Side-chain swaps in a nanobody against phosphoglycerate mutase

The target is phosphoglycerate mutase from Nitrososphaerota.

Target sequence: MLSIFVDGSGGPDSGFGFFVKETGESFYKKEPGITNNQAEYMAIIEALKKYHNLQDEIVIYSDSKNTVSQLNHEFAINNSQLRLLAMEAWGLVAKYKNLKITWIPREKNMAGKMLGS

Starting nanobody, numbered sequentially along the chain: QVQLQESGGGLVQPGGSLRLSCAASGFTSSRYIMSWVRQAPGEGREWVSYISSKEGNTYYADSVKGRFTIARDNVKNTLYLLMDSLKSDDTAVYYCARQEVTAETDSVQRVTDVWGQGTQVTVSS

Computed backbone of the complex, before any changes:
């Protein structure tokens, strides 16, 4: 099982990344000119690209209720740029045999501490 | 050849202390991110701590913060994990690991490329 924590941040120092609980592996990329929501989607997409060949159970943790609920088909996606990102994410999700995308409170998101420290 | 060998595990009572060692051979450990990962019986692995390659900055999982200390002895090419205030939940095999950083124009990735064989820590009364 891999537990992958994602974090995305917009604004002047925008970027996105993820941290793997079981290995301490990580990824971070600066991406200027993106919003918080775009950054969160991009973080999830990068995690999905990295681990899609694994047979293990994969859980992706995000502290964005909107992003998680949109990707789980619970909320509508009215922003065209986010809809394109969601379509990319769903294409990657289809490659997984055992995947969950799950919301967590910000104080429990390991990525914020490990990528930001 | 590149190797990591852990030692110093054993049986200890709750509240006790233990020092784990990880001898590195075939490479200079101060040039890499070095980490500790543990695996409790019947569970998945859990990252514990790492020390950065350049400035020696240390980072800890919330479950061990304030109780464990990671350290590196560059003369002996050895990584340590000093464990204090041990609890039964700390019972696990502890692995030393080497992580390589891949940096491109605007991204950084950390991946584990060498694992040790592990040392057993048992916290039991």
């Amino acid at each position: 099982m891999l537990s992958i924590f994602v974090d995305g941040s917009g604004g002047p120092d925008s970027g996105f990344g993820f941290f793997v609980k079981e290995t301490g592996e990580s990824f971070y990329k600066k991406e200027p000119g993106i919003t918080n929501n775009q950054a969160e989607y991009m973080a999830i997409i990068e995690a999905l690209k990295k681990y899609h060949n694994l047979q293990d159970e994969i859980v992706i943790y995000s502290d964005s209720k909107n992003t998680v609920s949109q990707l789980n088909h619970e909320f509508a996606i009215n922003n065209s740029q986010l809809r394109l990102l969601a379509m990319e994410a769903w294409g990657l999700v289809a490659k997984y045999k055992n995947l969950k995308i799950t919301w967590i409170p910000r104080e429990k998101n390991m990525a914020g501490k490990m990528l930001g420290s | 050849q590149v190797q990591l060998q852990e030692s110093g595990g054993g049986l200890v009572q709750p509240g006790g202390s233990l020092r784990l060692s990880c001898a590195a051979s075939g490479f200079t450990s101060s040039r890499y991110i070095m980490s500790w990962v543990r695996q409790a019986p019947g569970e998945g692995r859990e990252w514990v701590s790492y020390i950065s390659s350049k400035e020696g900055n240390t980072y800890y999982a919330d479950s061990v913060k304030g109780r464990f200390t990671i350290a590196r002895d560059n003369v002996k090419n050895t990584l340590y994990l000093l464990m204090d205030s041990l609890k039964s939940d700390d019972t696990a095999v502890y692995y030393c690991a080497r992580q390589e950083v891949t940096a491109e124009t605007d991204s950084v990735q950390r991946v584990t490329d060498v694992w040790g064989q592990g040392t057993q820590v048992t916290v039991s009364s």

Every structure and binding outcome here is a computed prediction, and none has been checked by experiment.

The first mutant makes three swaps in the binder's CDR3: R110L, V111R and T112F. R110 pairs backbone to backbone with target S26 and hydrogen-bonds to the G24 backbone, V111 grazes target E25 and K50, and the T112 backbone bonds to E25. The mutant is far inferior by the score and has no reliable pose. Large hydrophobic groups may suit this polar stretch poorly, though no single swap can be blamed. The starting design stays as the template, the best design so far on which each mutant is built.

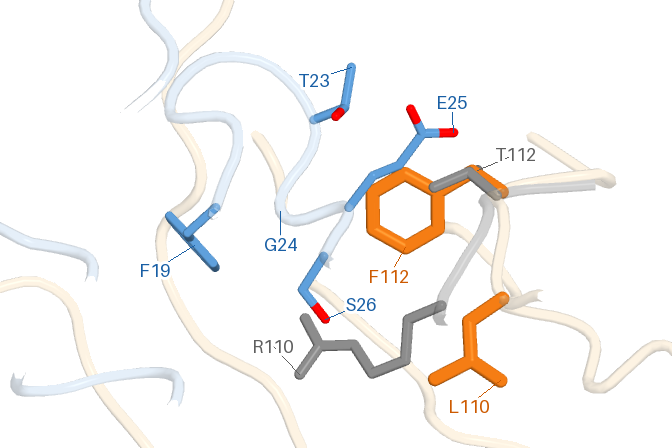
R110L and T112F overlaid on the template pose near target F19 and T23 to S26, with old side chains gray, new ones orange and target residues blue. Only one of the repeated predictions is pictured each time, with dashes for its possible hydrogen bonds; some don't hold up in repeat predictions, and the text doesn't count them.

Next come Y50L, D106W, V108A and R110S. Binder Y50, in CDR2, brushes target M114. The other three pair with the target backbone at K30, Y28 and S26, and D106 also rests against K29. These swaps are predicted to weaken binding and are dropped. The pose is uncertain, but alanine and serine favor a strand less than the residues they replace, which may loosen the pairing.

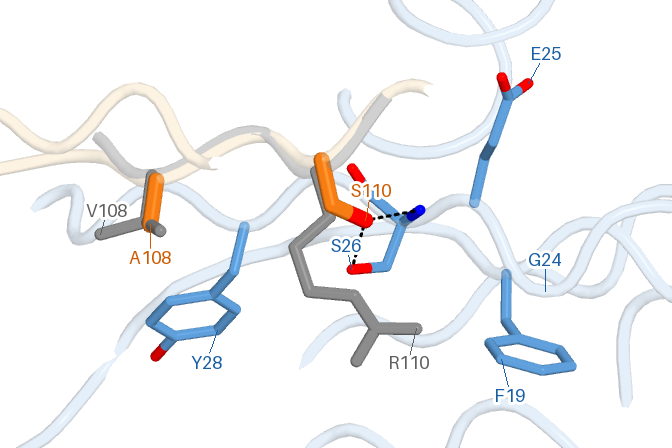
R110S and V108A with target F19, G24, E25, S26 and Y28.

S107W, V108N and T112K alter a serine lying against target F27 and K29, and two residues whose backbones bond to target Y28 and E25. A much weaker binder is expected, so the template stands. With no dependable pose, one can only suspect that asparagine is a poor strand former here or that the larger side chains do not fit.

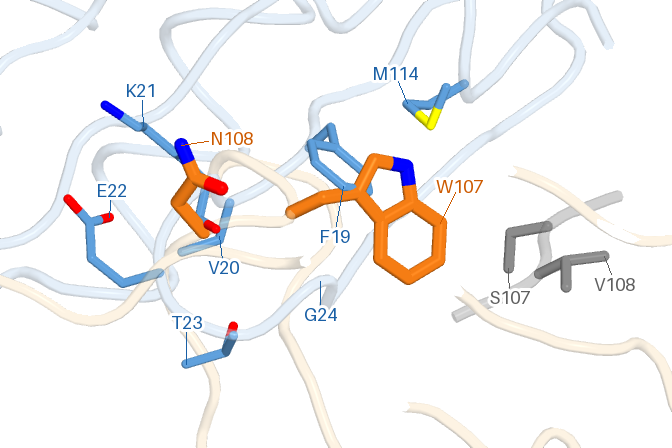
S107W and V108N overlaid on the template pose, with target F19 to G24 and M114.

S107I, R110K and V111T revisit the serine beside target F27 and K29, the arginine bonded to G24 and S26, and the valine near E25 and K50. This mutant is superior by the score and becomes the template. I107 touches the same two residues, K110 keeps the S26 pairing but loses the G24 bond, and T111 remains peripheral. Isoleucine plausibly offers more nonpolar surface to the aromatic ring and lysine stem, although its contribution is not isolated.

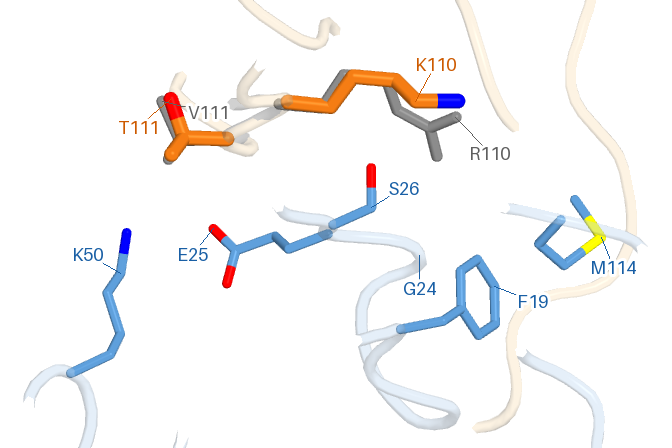
R110K and V111T with target G24, E25, S26 and K50 among the neighbors.

Q109I, made alone, replaces a CDR3 glutamine that leans on target F27. It is predicted to strengthen binding and is kept. I109 has the same partner, so the gain probably lies in the quality of the contact: a nonpolar, beta-branched side chain suits both a phenyl ring and an extended backbone.

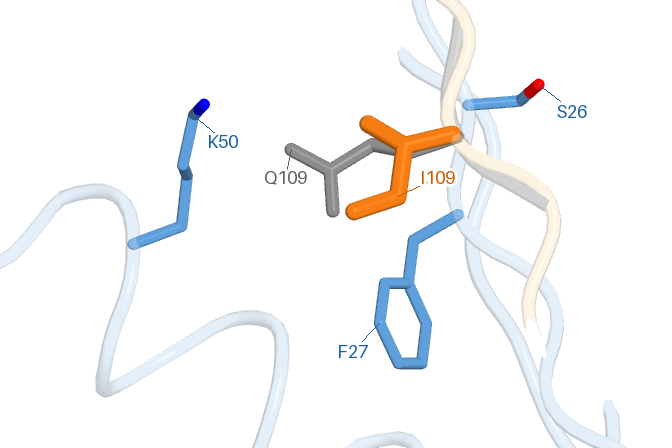
Q109I with target S26, F27 and K50.

The next mutant combines N57K, D106T and T112L. N57, in CDR2, makes no lasting target contact, D106 pairs with and rests on target K30, and T112 hydrogen-bonds to target T23 and E25 while touching E25. The result is far inferior by the score and is discarded. No trustworthy pose emerges, so the loss of the threonine hydroxyl near T23 is only a possible cause.

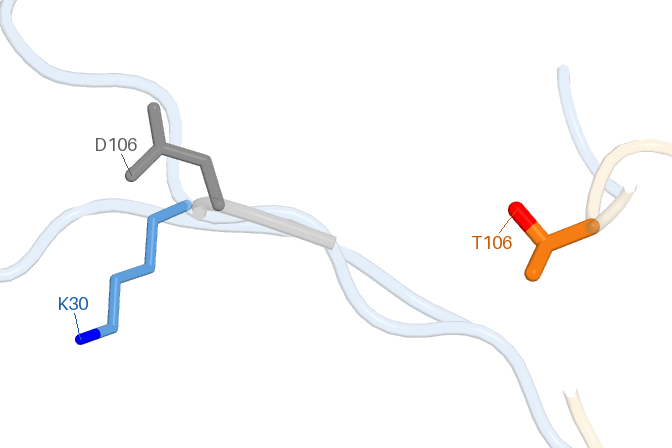
D106T overlaid on the template pose beside target K30.

D106T and T112L are then joined by V108I, at the valine that pairs with target Y28, between their own contacts at K30 and at T23 and E25. Binding is predicted to weaken sharply, again without a settled pose, and the template is unchanged. Suspicion falls on the two shared swaps, at least in this background.

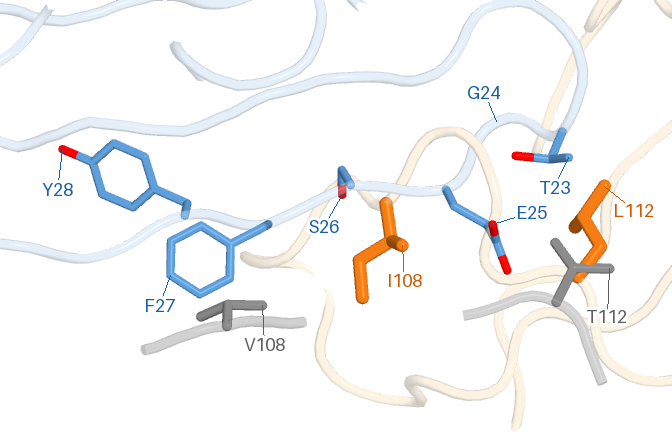
T112L and V108I overlaid on the template pose along target T23 to Y28.

Another mutant couples V108I with A103R, changing the partner of target Y28 and a CDR3 alanine with no steady contact. It is expected to be a stronger binder, and both swaps carry forward. I108 keeps the backbone pairing, R103 finds no regular partner, and binder Y59 now meets target S117. Isoleucine may add useful bulk while preserving the strand, and it seems unlikely to have caused the previous loss by itself.

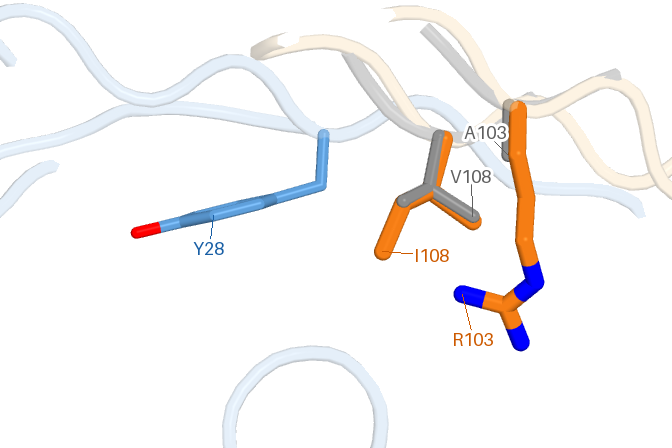
V108I and A103R with target Y28.

I33D in CDR1, with E104T and T105R in CDR3, changes three residues that have no consistent contact with the target. By the score the mutant is superior, and it takes over as template. The new residues also stay clear of the target. Binder I108 gains target G116, while D106 loses its packing against K30 and I107 leaves F27. These contacts do not explain the improvement.

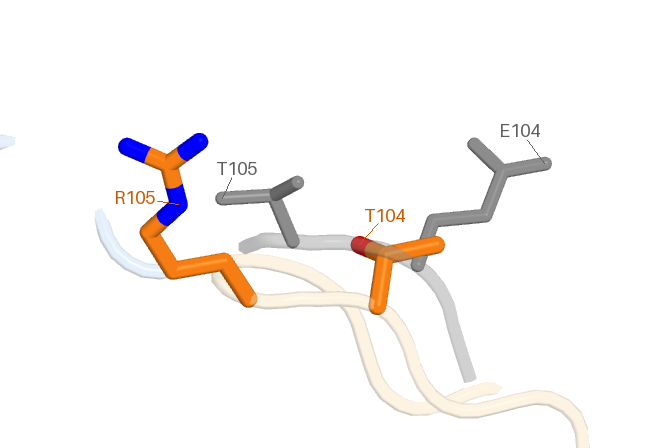
T105R and E104T, with no target residue close enough to draw.

Y59D and T112K put charges in place of a CDR2 tyrosine lying on target M114 and S117 and the threonine bonded to target T23 and E25. The pair is predicted to weaken binding greatly and is rejected. The binder cannot be placed with confidence. Aspartate is probably a poor substitute for a ring against methionine, and lysine at 112 has now appeared in two large losses.

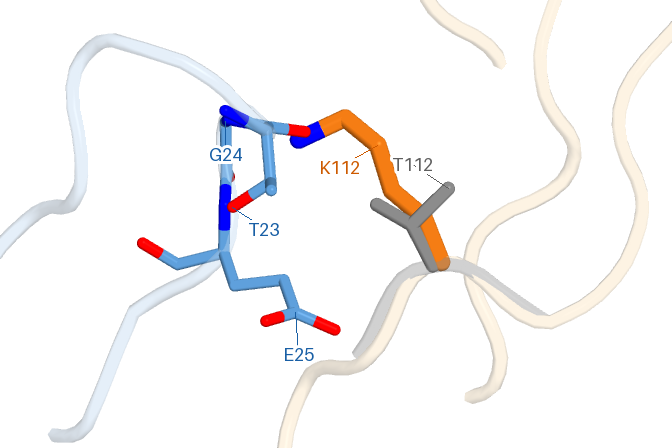
T112K overlaid on the template pose near target T23, G24 and E25.

R103E, I107T and K110R follow. In the current template, R103 and K110 both hydrogen-bond to the backbone of target S117, K110 also pairs with S26, and I107 rests on K29. The mutant is about level by the score, so the template is retained. Both S117 bonds and the contact of I108 with target G116 disappear, while R110 adds a bond to S26, T107 touches F27 and D106 touches K29. The gains and losses may cancel, or these side chains may matter little.

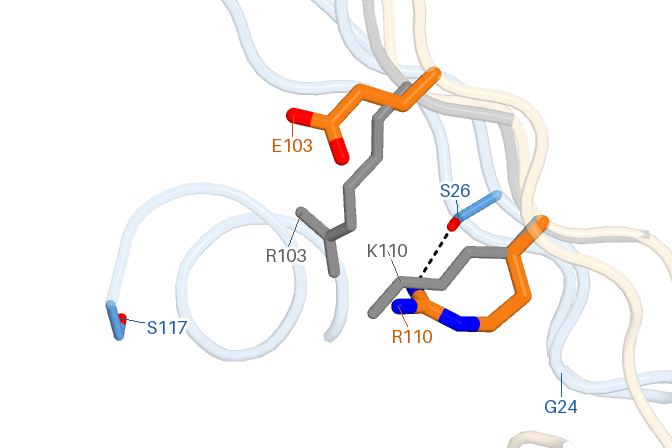
K110R and R103E with target G24, S26 and S117.

The next set is Q99V, R105K, D106T and T112L, all in CDR3. Q99 hydrogen-bonds to the backbone of target G24, R105 has no steady partner, D106 pairs with K30, and T112 bonds to T23 and E25. A stronger binder is expected, and all four swaps enter the template. V99 and K105 make no lasting contact, T106 keeps the pairing, and L112 lies against T23 and E25 while retaining its backbone bond to E25. Framework V37 and W47 also close onto T23, whereas binder E46, Y59 and W115 lose contact with target K21, S117 and T23, respectively.

D106T and T112L were part of two large losses earlier, so context evidently matters. Changing Q99 and T112 together may turn a polar arrangement around T23 into a nonpolar one that suits leucine, though the swaps adopted in between could also be responsible.

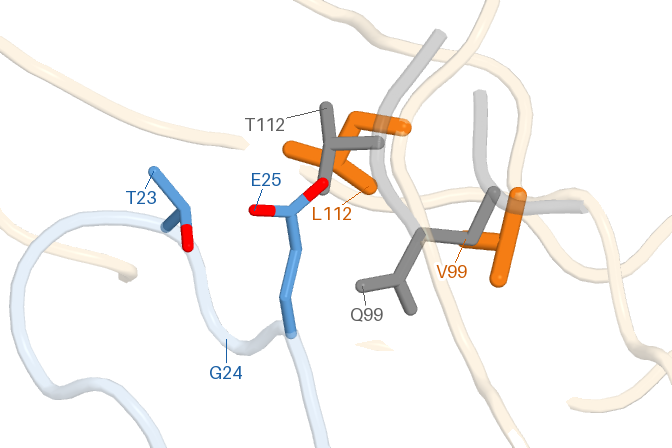
T112L and Q99V with target T23, G24 and E25.

I108P, I109P and K110P replace the residues that pair with target Y28, lean on F27 and pair with S26. This mutant is far inferior by the score, lacks a credible pose and is set aside. Proline has no backbone NH to donate and distorts strands, so three in a row very likely break the pairing.

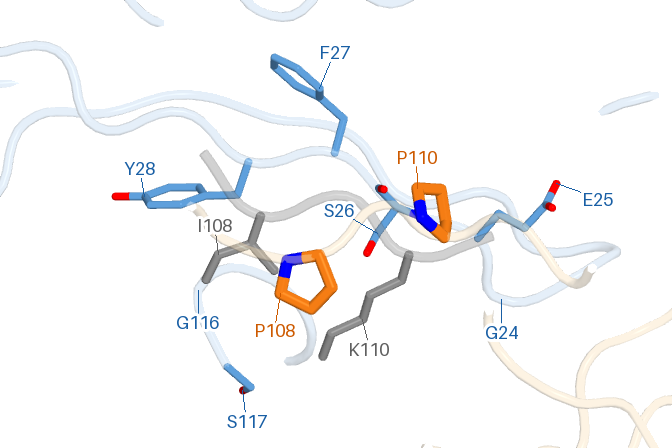
I108P and K110P overlaid on the template pose, with target G24 to Y28, G116 and S117.

S35E, Y59R and I108F change a CDR1 serine just within reach of target T23, the tyrosine on M114 and the isoleucine paired with Y28. They are predicted to weaken binding substantially and are not kept. F108 still pairs with Y28, E35 remains marginal, and T106 gains packing on target K30. However, R59 only skims M114, binder V37 loses T23, and W47 loses target F19 and M110. The likely cost is erosion of the hydrophobic patch, even with the strand in place.

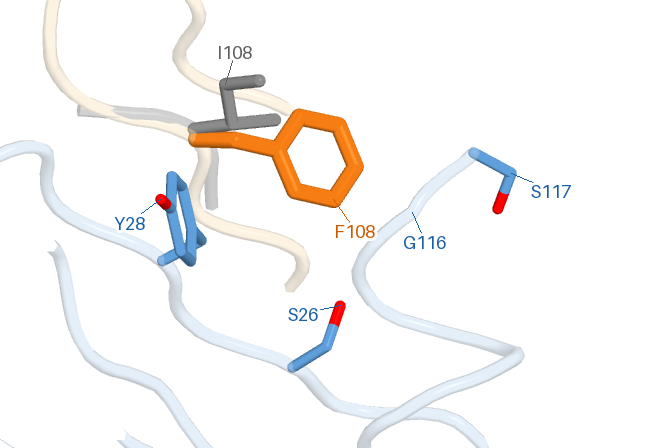
I108F with target S26, Y28, G116 and S117.

K110H and T111N act on the lysine paired with target S26 and a threonine that grazes E25. The mutant is expected to be a far weaker binder, leaving the template as it is. H110 keeps the pairing and adds a bond to S26, and N111 bonds to target K50, but binder W47 and Y59 come away from target M110 and M114. Extra polar bonds apparently do not repay the lost methionine contacts.

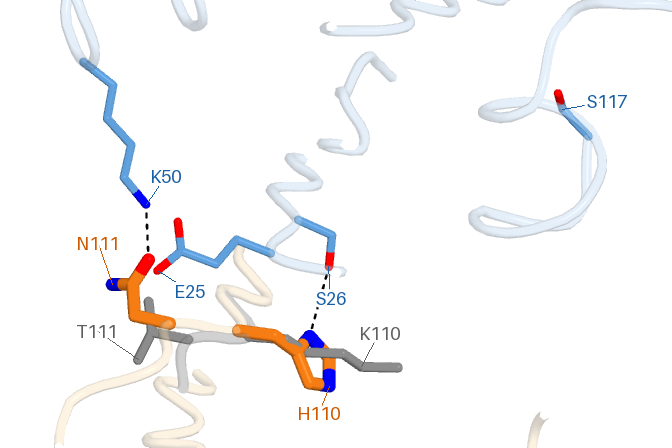
K110H and T111N with target E25, S26, K50 and S117.

Y59W, I107Q, I109F and L112K replace four packing residues, which sit on target M114, on K29, on F27, and on T23 and E25, respectively. By the score this mutant is far inferior, and it is dropped. No reliable pose is available to explain it. Lysine at 112 is again a suspect, but removing two beta-branched residues from the strand could matter as much.

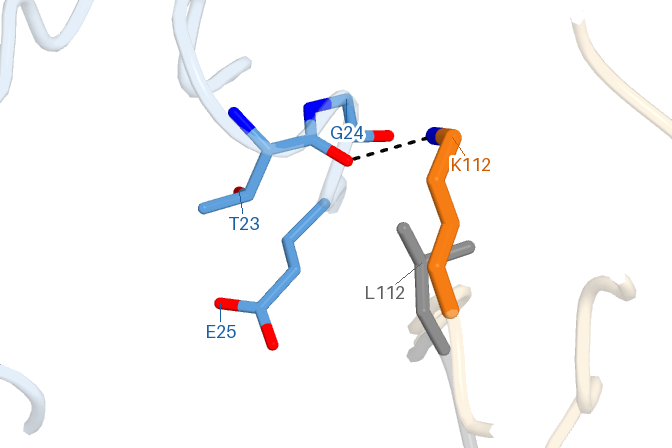
L112K overlaid on the template pose near target T23, G24 and E25.

The best design is the template carrying I33D, Q99V, A103R, E104T, T105K, D106T, S107I, V108I, Q109I, R110K, V111T and T112L. It is far superior to the start by the score, and its interface is predicted with confidence.

Final sequence: QVQLQESGGGLVQPGGSLRLSCAASGFTSSRYDMSWVRQAPGEGREWVSYISSKEGNTYYADSVKGRFTIARDNVKNTLYLLMDSLKSDDTAVYYCARVEVTRTKTIIIKTLDVWGQGTQVTVSS

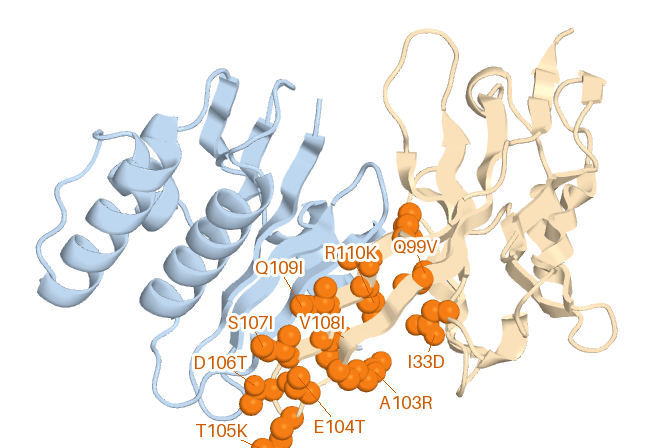
The whole final complex, with the target pale blue, the binder pale orange and side chains that differ from the start as orange spheres.

The predictions favor a binder whose CDR3 runs as a strand alongside the target's, with positions 106, 108 and 110 paired to the backbones of K30, Y28 and S26. Beta-branched residues suit positions 106 to 109. Isoleucine at 109, against target F27, is the only gain shown by a lone swap, while those at 107 and 108 arrive with other changes. Position 110 accepts lysine or arginine. Position 112 takes threonine, or leucine in a background that includes V99.

They also favor an intact nonpolar patch, with binder W47 on target F19, M110 and M114, Y59 on M114, and V37, W47 and L112 around T23. They argue against prolines in the pairing strand, lysine at 112, a charge at 59, and new hydrogen bonds gained at the expense of that patch, although each of these warnings rests on mutants with several swaps.